The target is a GDSL esterase/lipase from Erythranthe guttata, possibly just one domain of it.

Target sequence: MYKLQGVINLGVRRVVIPGIFPIGCLPIYKTLFQSNVSTNYDENQCLNQLNDLAKNHNEQLQEGINGLMRENPNAVLVYGDYYQAYKHLHRIATLNDFDTERACCGIGGDYNFNVTTMCGLGGVNNFMGRNRYISWDGINLTRIGNKIMVNWLIRKIVPRLQCQS

Starting binder sequence: MSDDDDDYKEVAIEINFFDFDSDDKISFNGLIILIVRVSKKQLKKIKELQKKFHNAQLAIIANGGTEEELEEAFEEFLSEFKEILEEDEE

The two are predicted to dock like this:
């Protein structure tokens, strides 16, 4: 919260504060926390406990934003619901037969992510077909993934930025 | 202030930073998006500043960085950012 107060003190009136993704769905975390216990995964093959942690973080962030707005009535602070935006992206990607499980760029593992052999290293190159993936490297979204997510987000965020002028 | 000045545009500026948690020395998460009205000249300076800030944070982490060093880097970033926003156009 001190960083957000510092930004408000610049005189910037309109700020968007993104929540975090459902991190249990990301190839990096699915690789690092991979389990043989099927009940650790939801219907979308995402790690339940990591997504619960993300929800708790996002709830605390929203409470903090509300507190800062009360202390700074001239600031327009908008929570960016990146958690729900990612879920929207995942649904659209699944309906259009995109790969929602694996990184496009990577080498090895069930999710095509390996912390010791990451995208950009020699011999790691899967640029073909990136329009069929939502994850670029296990951490970042592909261009098409970002476009789908941003289209949803803009409809939620822009009206709130305009209401408190 | 001219409301019709074509030299100024409203842009979204992303600030990515490493954040400290209570139990961890360094956390890899933190994004704030600023909606500001700036000229093309100011925008170029801001993008250079963003790169400078990113590199400063990486250097701190590579050298076993402290919370105080990350805070100082952020405060320096904010000070320089404010100067760019307050810059007079001649």
């Amino acid at each position: 919260m001190y960083k957000l107060q510092g930004v408000i003190n610049l005189g910037v009136r309109r700020v968007v504060i993104p929540g975090i993704f459902p991190i249990g769905c990301l190839p990096i975390y699915k690789t690092l926390f991979q389990s043989n216990v099927s009940t650790n995964y939801d219907e979308n093959q995402c790690l339940n406990q990591l997504n619960d942690l993300a929800k708790n973080h996002n709830e605390q962030l929203q409470e903090g934003i509300n507190g800062l707005m009360r202390e700074n009535p001239n600031a327009v602070l908008v929570y960016g619901d990146y958690y729900q935006a990612y879920k929207h992206l995942h649904r659209i990607a699944t309906l259009n037969d995109f790969d929602t499980e694996r990184a496009c760029c990577g080498i090895g593992g069930d999710y095509n992510f390996n912390v010791t052999t990451m995208c950009g290293l020699g011999g790691v190159n899967n640029f073909m077909g990136r329009n069929r993936y939502i994850s670029w490297d296990g951490i970042n979204l592909t261009r098409i993934g970002n476009k789908i997510m941003v289209n949803w987000l803009i409809r939620k965020i822009v009206p709130r930025l305009q209401c408190q002028s | 202030m001219s409301d019709d000045d074509d030299d100024y545009k409203e842009v979204a500026i992303e600030i990515n930073f490493f954040d400290f948690d209570s139990d961890d020395k360094i956390s890899f998460n933190g994004l704030i998006i600023l909606i500001v009205r700036v000229s093309k000249k100011q925008l170029k300076k801001i993008k250079e500043l963003q790169k400078k800030f990113h590199n400063a944070q990486l250097a701190i982490i590579a050298n076993g960085g402290t919370e105080e060093e990350l805070e100082e880097a952020f405060e320096e970033f904010l000070s320089e950012f404010k100067e760019i926003l307050e810059e007079d156009e001649e």

All structures and outcomes here come from computed predictions, not from measurements of binding.

## Variant 1: L34->A + E71->D

The binder's L34, on its second strand, lay against the target's V7, V12 and V15, while E71, on its second helix, touched target Y2. The variant ranked better than the start, and both changes were kept.

Of those valines, A34 held only V12, but binder I32 gained V7 and binder F28 reached target L53. D71 hydrogen-bonded to Y2 and formed a salt bridge with target K3. The shorter acid may have been better placed, or the alanine may have let the strand settle closer.

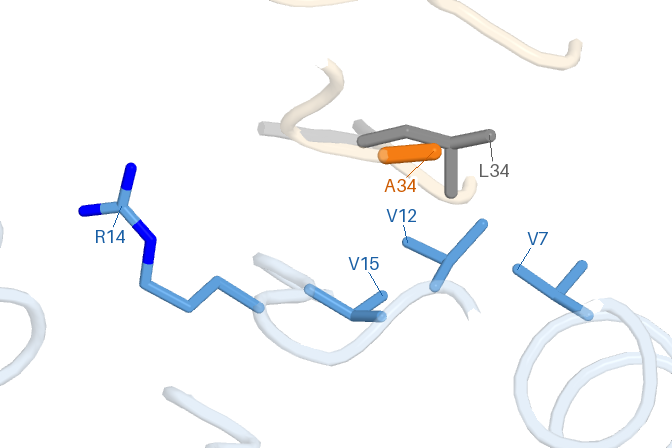
L34->A beside target V7, V12, R14 and V15, with the old side chain gray, the new one orange and target residues blue. Each close-up shows one of several predicted models, with close polar atoms joined by dashes; the description keeps to bonds found in a majority of the models.

## Variant 2: I32->T + I35->V

On the same strand, I32 touched the target's K3, L4 and V7, and I35 met target R14 through its side chain and a backbone hydrogen bond. Predicted affinity fell sharply.

V35 preserved the R14 contacts, but T32 retained only V7, and binder I26 lost target L53. A small, polar threonine probably suited the greasy patch poorly.

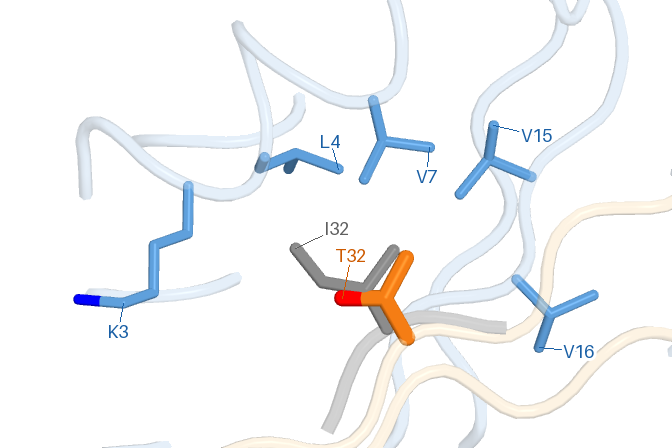
I32->T with target K3, L4, V7, V15 and V16.

## Variant 3: E10->R + L78->F

E10, on the binder's first strand, made a salt bridge with target R14. L78, on the second helix, rested against the target's G6, V7 and L10. This pair ranked worse.

R10 found no lasting partner, while F78 had the same neighbors as the leucine. Trading an acid for a positive charge near R14 was a plausible cost, though the bulkier ring may have contributed.

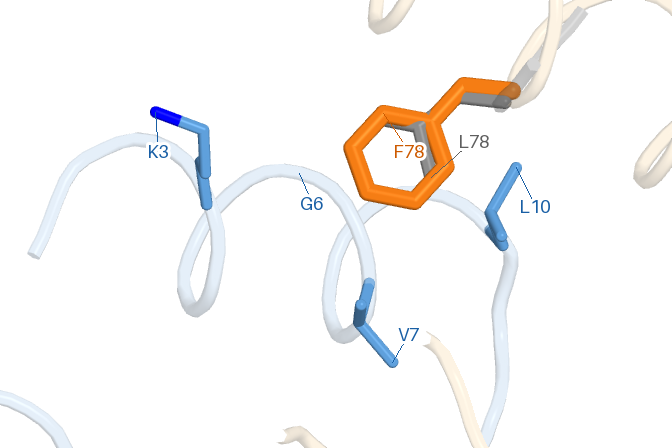
L78->F with target K3, G6, V7 and L10.

## Variant 4: F17->W + F74->L

Both phenylalanines, F17 on the first strand and F74 on the second helix, leaned on target K3. The changes lowered predicted affinity.

Both replacements still touched K3, but binder I32 lost it and binder I26 lost target L53. Resizing the side chains around the lysine may have shifted the binder slightly.

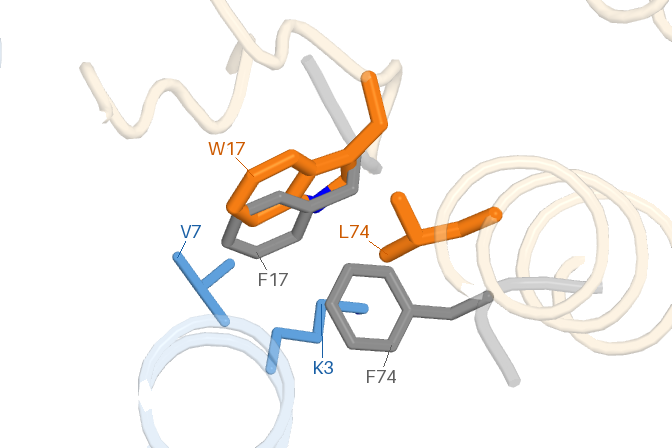
F74->L and F17->W with target K3 and V7.

## Variant 5: F17->I + K25->N

F17 again started against target K3, whereas K25, in a binder loop, had no regular partner. The variant ranked better and became the best design so far.

I17 stayed on K3, and N25 made no lasting contact. Binder I32 let go of K3, while F28 gained target H57. A better-seated loop could explain the gain, though neither change was tested alone.

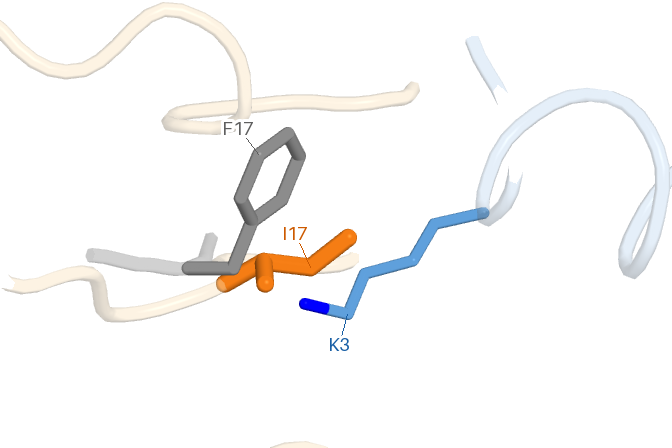
F17->I beside target K3.

## Variant 6: I15->L + D19->E

I15, on the first strand, only grazed target V7. The loop residue D19, salt-bridged to target K3 at the start, by now had no stable contact. Predicted affinity came out lower.

L15 remained marginal, and the longer E19 touched K3 without forming a salt bridge. Binder F28 lost target H57, which may have outweighed that addition.

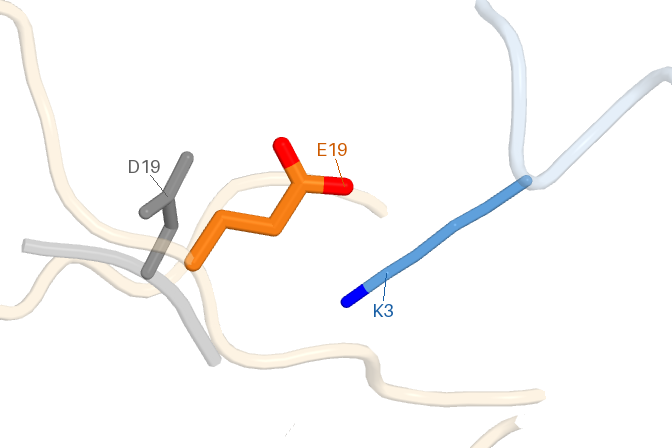
D19->E beside target K3.

## Variant 7: F18->L + I35->F

The binder's loop residue F18 had no consistent target contact, and I35 was paired with target R14. The ranking hardly moved, so neither change was kept.

F35 maintained the backbone bond and extended to the target's V16 and L161, and binder I26 picked up target F33. L18 found no partner. The contacts did not explain why the added packing brought no gain.

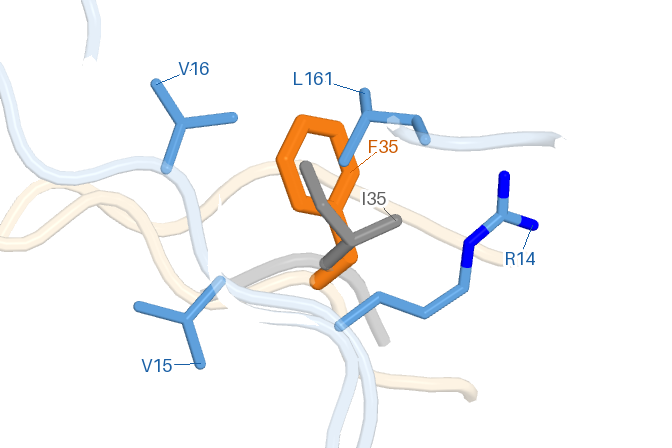
I35->F with target R14, V15, V16 and L161.

## Variant 8: I35->F + S79->A

The same change at I35, next to target R14, came with one at S79, a second-helix residue without a steady partner. This combination ranked worse.

F35 reached target V16 but not L161, A79 added no contact, and binder F28 lost target H57. The ring's fit apparently depended on the rest of the binder.

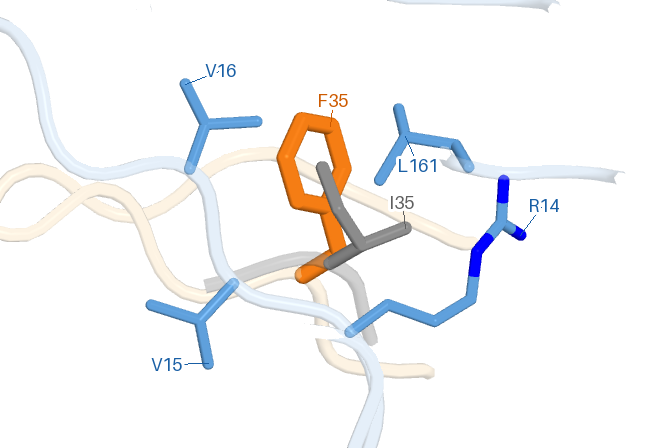
I35->F among target R14, V15, V16 and L161.

## Variant 9: I32->V + A34->V

On the second strand, I32 sat against the target's L4 and V7, while A34 only skimmed target V7, V12 and R14. Predicted affinity dropped.

V34 pressed on target V12 and V15, and binder D19 regained its salt bridge with K3. However, V32 lost V7, binder F28 lost H57, and binder K82 lost target L10. As with threonine, shortening position 32 accompanied a decline, though extra bulk at 34 may also have displaced the strand.

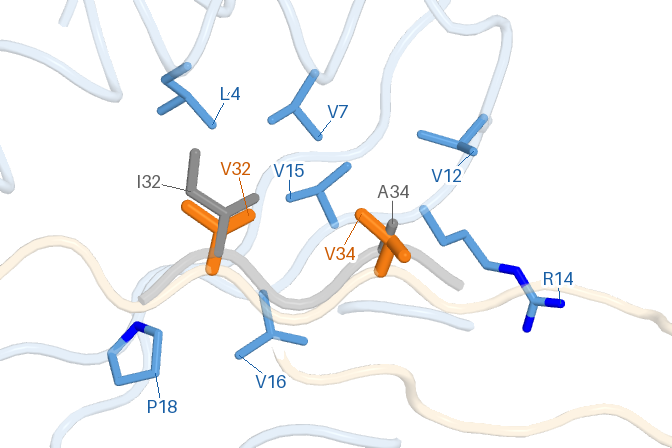
I32->V and A34->V with target L4, V7, V12, R14, V15, V16 and P18.

## Variant 10: G30->L + I35->F

G30, on the second strand, made no lasting target contact, and I35 still lay against target R14. Predicted affinity rose, making this the best design so far.

L30 lightly brushed the target's I17 and L61, F35 spanned R14, V16 and L161, and binder I15 firmed up against V7. Since F35 had brought no gain with other partners, the leucine or the combination probably mattered, perhaps by covering hydrophobic surface at separate points along the strand.

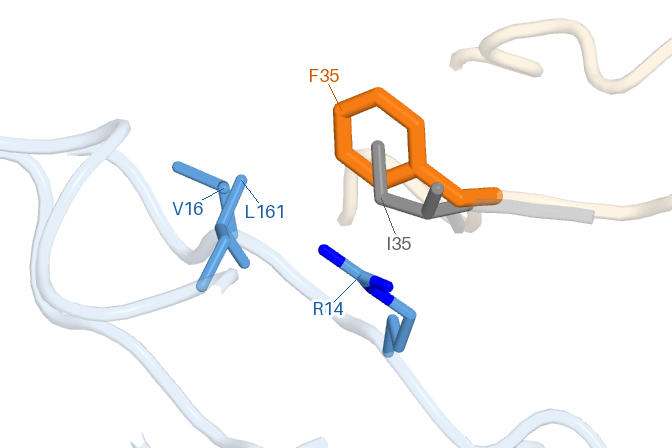
I35->F with target R14, V16 and L161.

## Variant 11: F28->V + V36->L

The binder's loop residue F28 nestled among the target's I20, I23, L53 and H57. V36, on the second strand, touched target V12. The result ranked worse than the best design so far.

V28 kept only I20 and H57. L36 still met V12, but binder K82 lost target L10. Valine was probably too small to fill the ring's place.

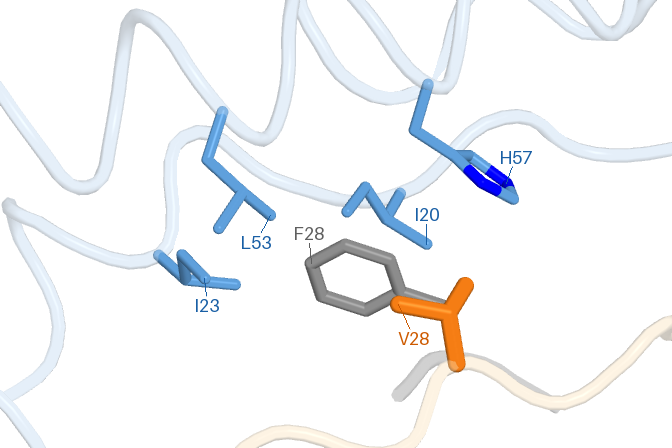
F28->V with target I20, I23, L53 and H57.

## Variant 12: E10->Q + V36->Q

By this point binder E10 only grazed target R14, while V36 sat against target V12. With both glutamines, predicted affinity was lower.

Q10 stayed marginal, and Q36 had only a faint contact with V12. Losing that hydrophobic pairing likely hurt, as might losing a negative charge near the arginine.

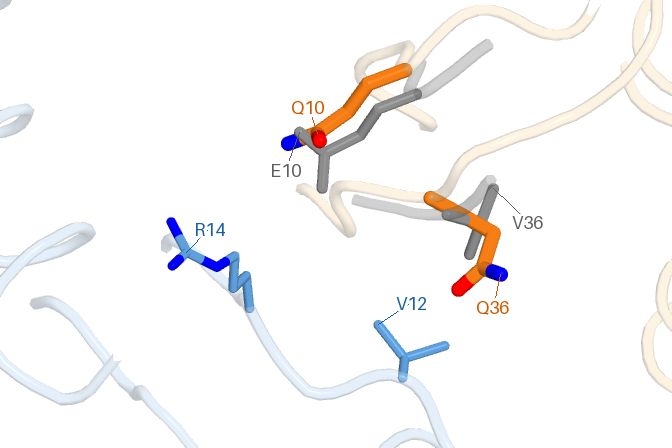
V36->Q and E10->Q with target V12 and R14.

## Variant 13: E48->K + E75->D

E48, on the binder's first helix, had no regular target partner, and E75, on the second, just brushed target Y2. The variant ranked about the same and was not carried forward.

The new residues were similarly peripheral, which probably explained the tolerance. Binder D71 gained packing with Y2 and binder L85 with target L10, while binder I15 lost V7.

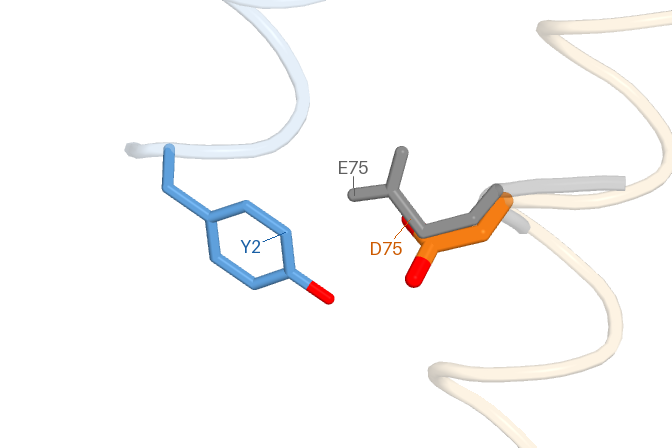
E75->D beside target Y2.

## Variant 14: L30->F + L78->A

Binder L30 lightly touched the target's I17 and L61, and L78 covered target G6, V7 and L10. This variant ranked far worse.

A78 merely grazed target N9 and L10. F30 lodged against target L4 and L61, but binder I26 lost L53, and F28 lost I20 and I23. The alanine likely left a gap against the target helix, while the new ring may have pushed the loop out of place.

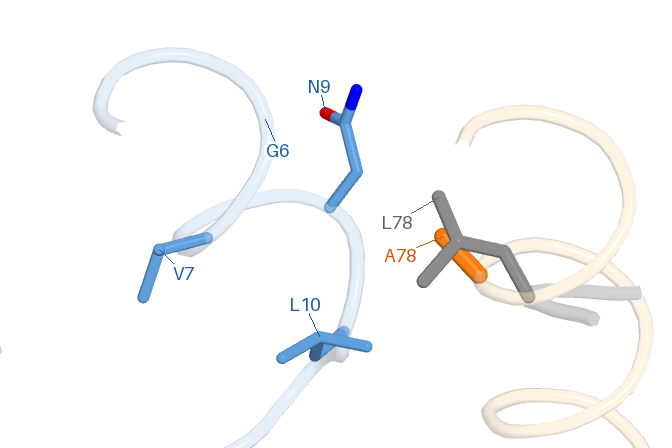
L78->A with target G6, V7, N9 and L10.

## Variant 15: K9->E + D88->N

Neither K9, on the binder's first strand, nor D88, in its tail, had a stable target contact. Predicted affinity was essentially unchanged, and the changes were dropped.

The replacements found no partners either, suggesting that charge mattered little at these positions.

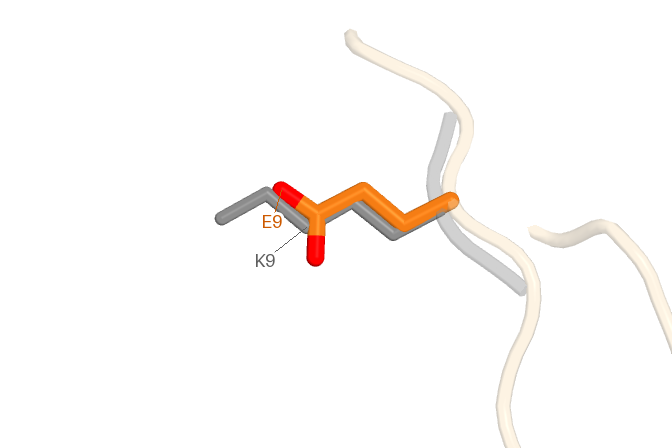
K9->E, with no target residue close enough to be drawn.

## Variant 16: F28->M + L31->F

Binder F28 contacted the target's I20, I23, L53 and H57, and L31, on the second strand, rested on target P18. The pair ranked worse.

M28 lost I23, and although F31 stayed on P18, its neighbor I32 lost target V7. Flexible methionine may have filled the site less completely than a flat ring, or F31 may have nudged the strand.

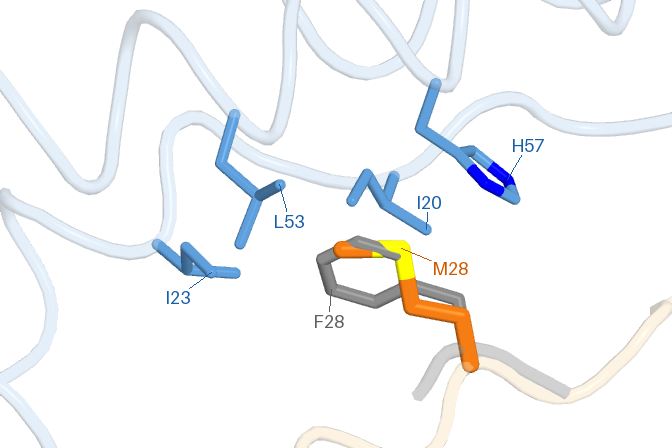
F28->M with target I20, I23, L53 and H57.

## Variant 17: I26->Y + L30->A

I26, in the binder's loop, lay against the target's Y29, F33 and L53, while L30 skimmed target I17 and L61. Predicted affinity was much lower.

Neither new residue held a target contact, and binder F28 lost I20, I23 and L53. The loop appeared to have largely come away, perhaps because tyrosine was too large for its site or because alanine removed support nearby.

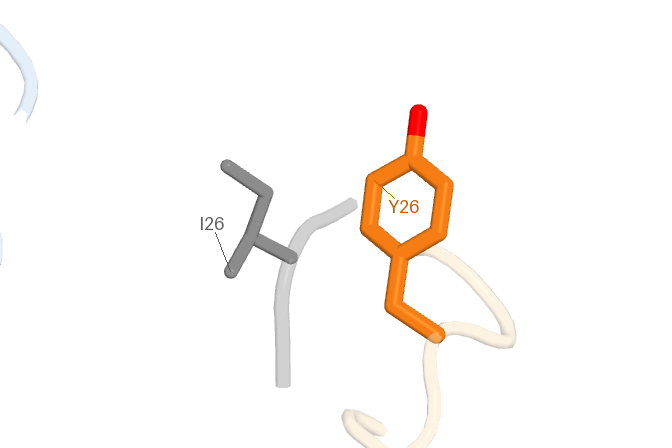
I26->Y, with the old binder laid onto the new pose and no target residue close enough to be drawn.

## Variant 18: F28->Y + I33->Y

F28 occupied its site among target I20, I23, L53 and H57. I33, on the second strand, touched the target's V16 and P18 and shared a backbone hydrogen bond with V16. The two tyrosines ranked worse.

Y28 lost I23 and L53, and Y33 kept the backbone bond and P18 but no longer packed with V16. Binder D24 reached L53, while I26 lost it and I32 lost V7. A hydroxyl may have been unwelcome in the mostly hydrophobic site, and the ring at 33 may have fitted poorly.

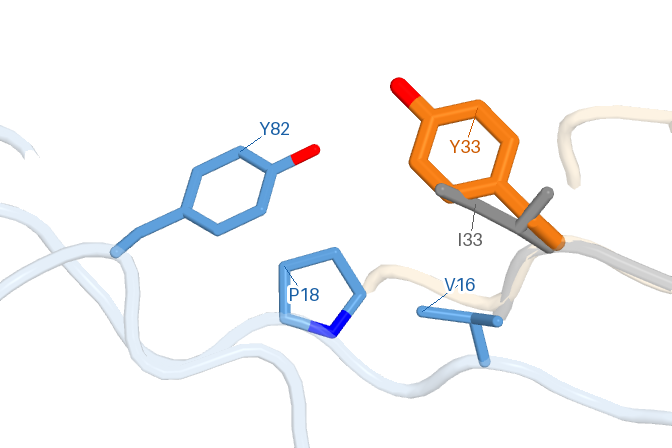
I33->Y with target V16, P18 and Y82.

## What the target wants

The best design overall was variant 10, carrying L34->A + E71->D + F17->I + K25->N + G30->L + I35->F. It ranked far better than the start, with a confidently predicted interface.

Final sequence: MSDDDDDYKEVAIEINIFDFDSDDNISFNLLIIAFVRVSKKQLKKIKELQKKFHNAQLAIIANGGTEEELDEAFEEFLSEFKEILEEDEE

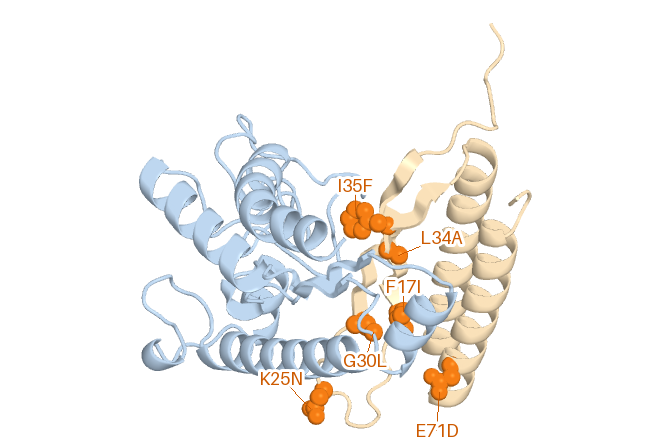
The whole final complex, with the target pale blue, the binder pale orange and side chains that differ from the start as orange spheres.

Changes came in pairs, so single-position preferences remain inferences. The predictions favor a hydrophobic binder strand that pairs with the target's backbone, through I33 to V16 and F35 to R14. Along it, they favor leucine at 30 and 31, isoleucine at 32 against target L4 and V7, a small alanine at 34, and valine at 36 against target V12.

In the preceding loop, they favor I26 against target Y29, F33 and L53, and F28 among target I20, I23, L53 and H57. Every variant replacing either ranked worse. Along the target's first helix, they favor binder L78 over G6, V7 and L10, supported by F81 and K82 at L10. Binder I17 and F74 flank target K3, and the short acid D71 engages both Y2 and K3.

The predictions argue against shrinking binder positions 32 or 78, putting polar side chains at 32 or 36, placing tyrosine at 26, 28 or 33, and removing the acid at 10 near target R14. Charge changes away from the interface made little difference, and new contacts tended not to pay when the loop lost its own.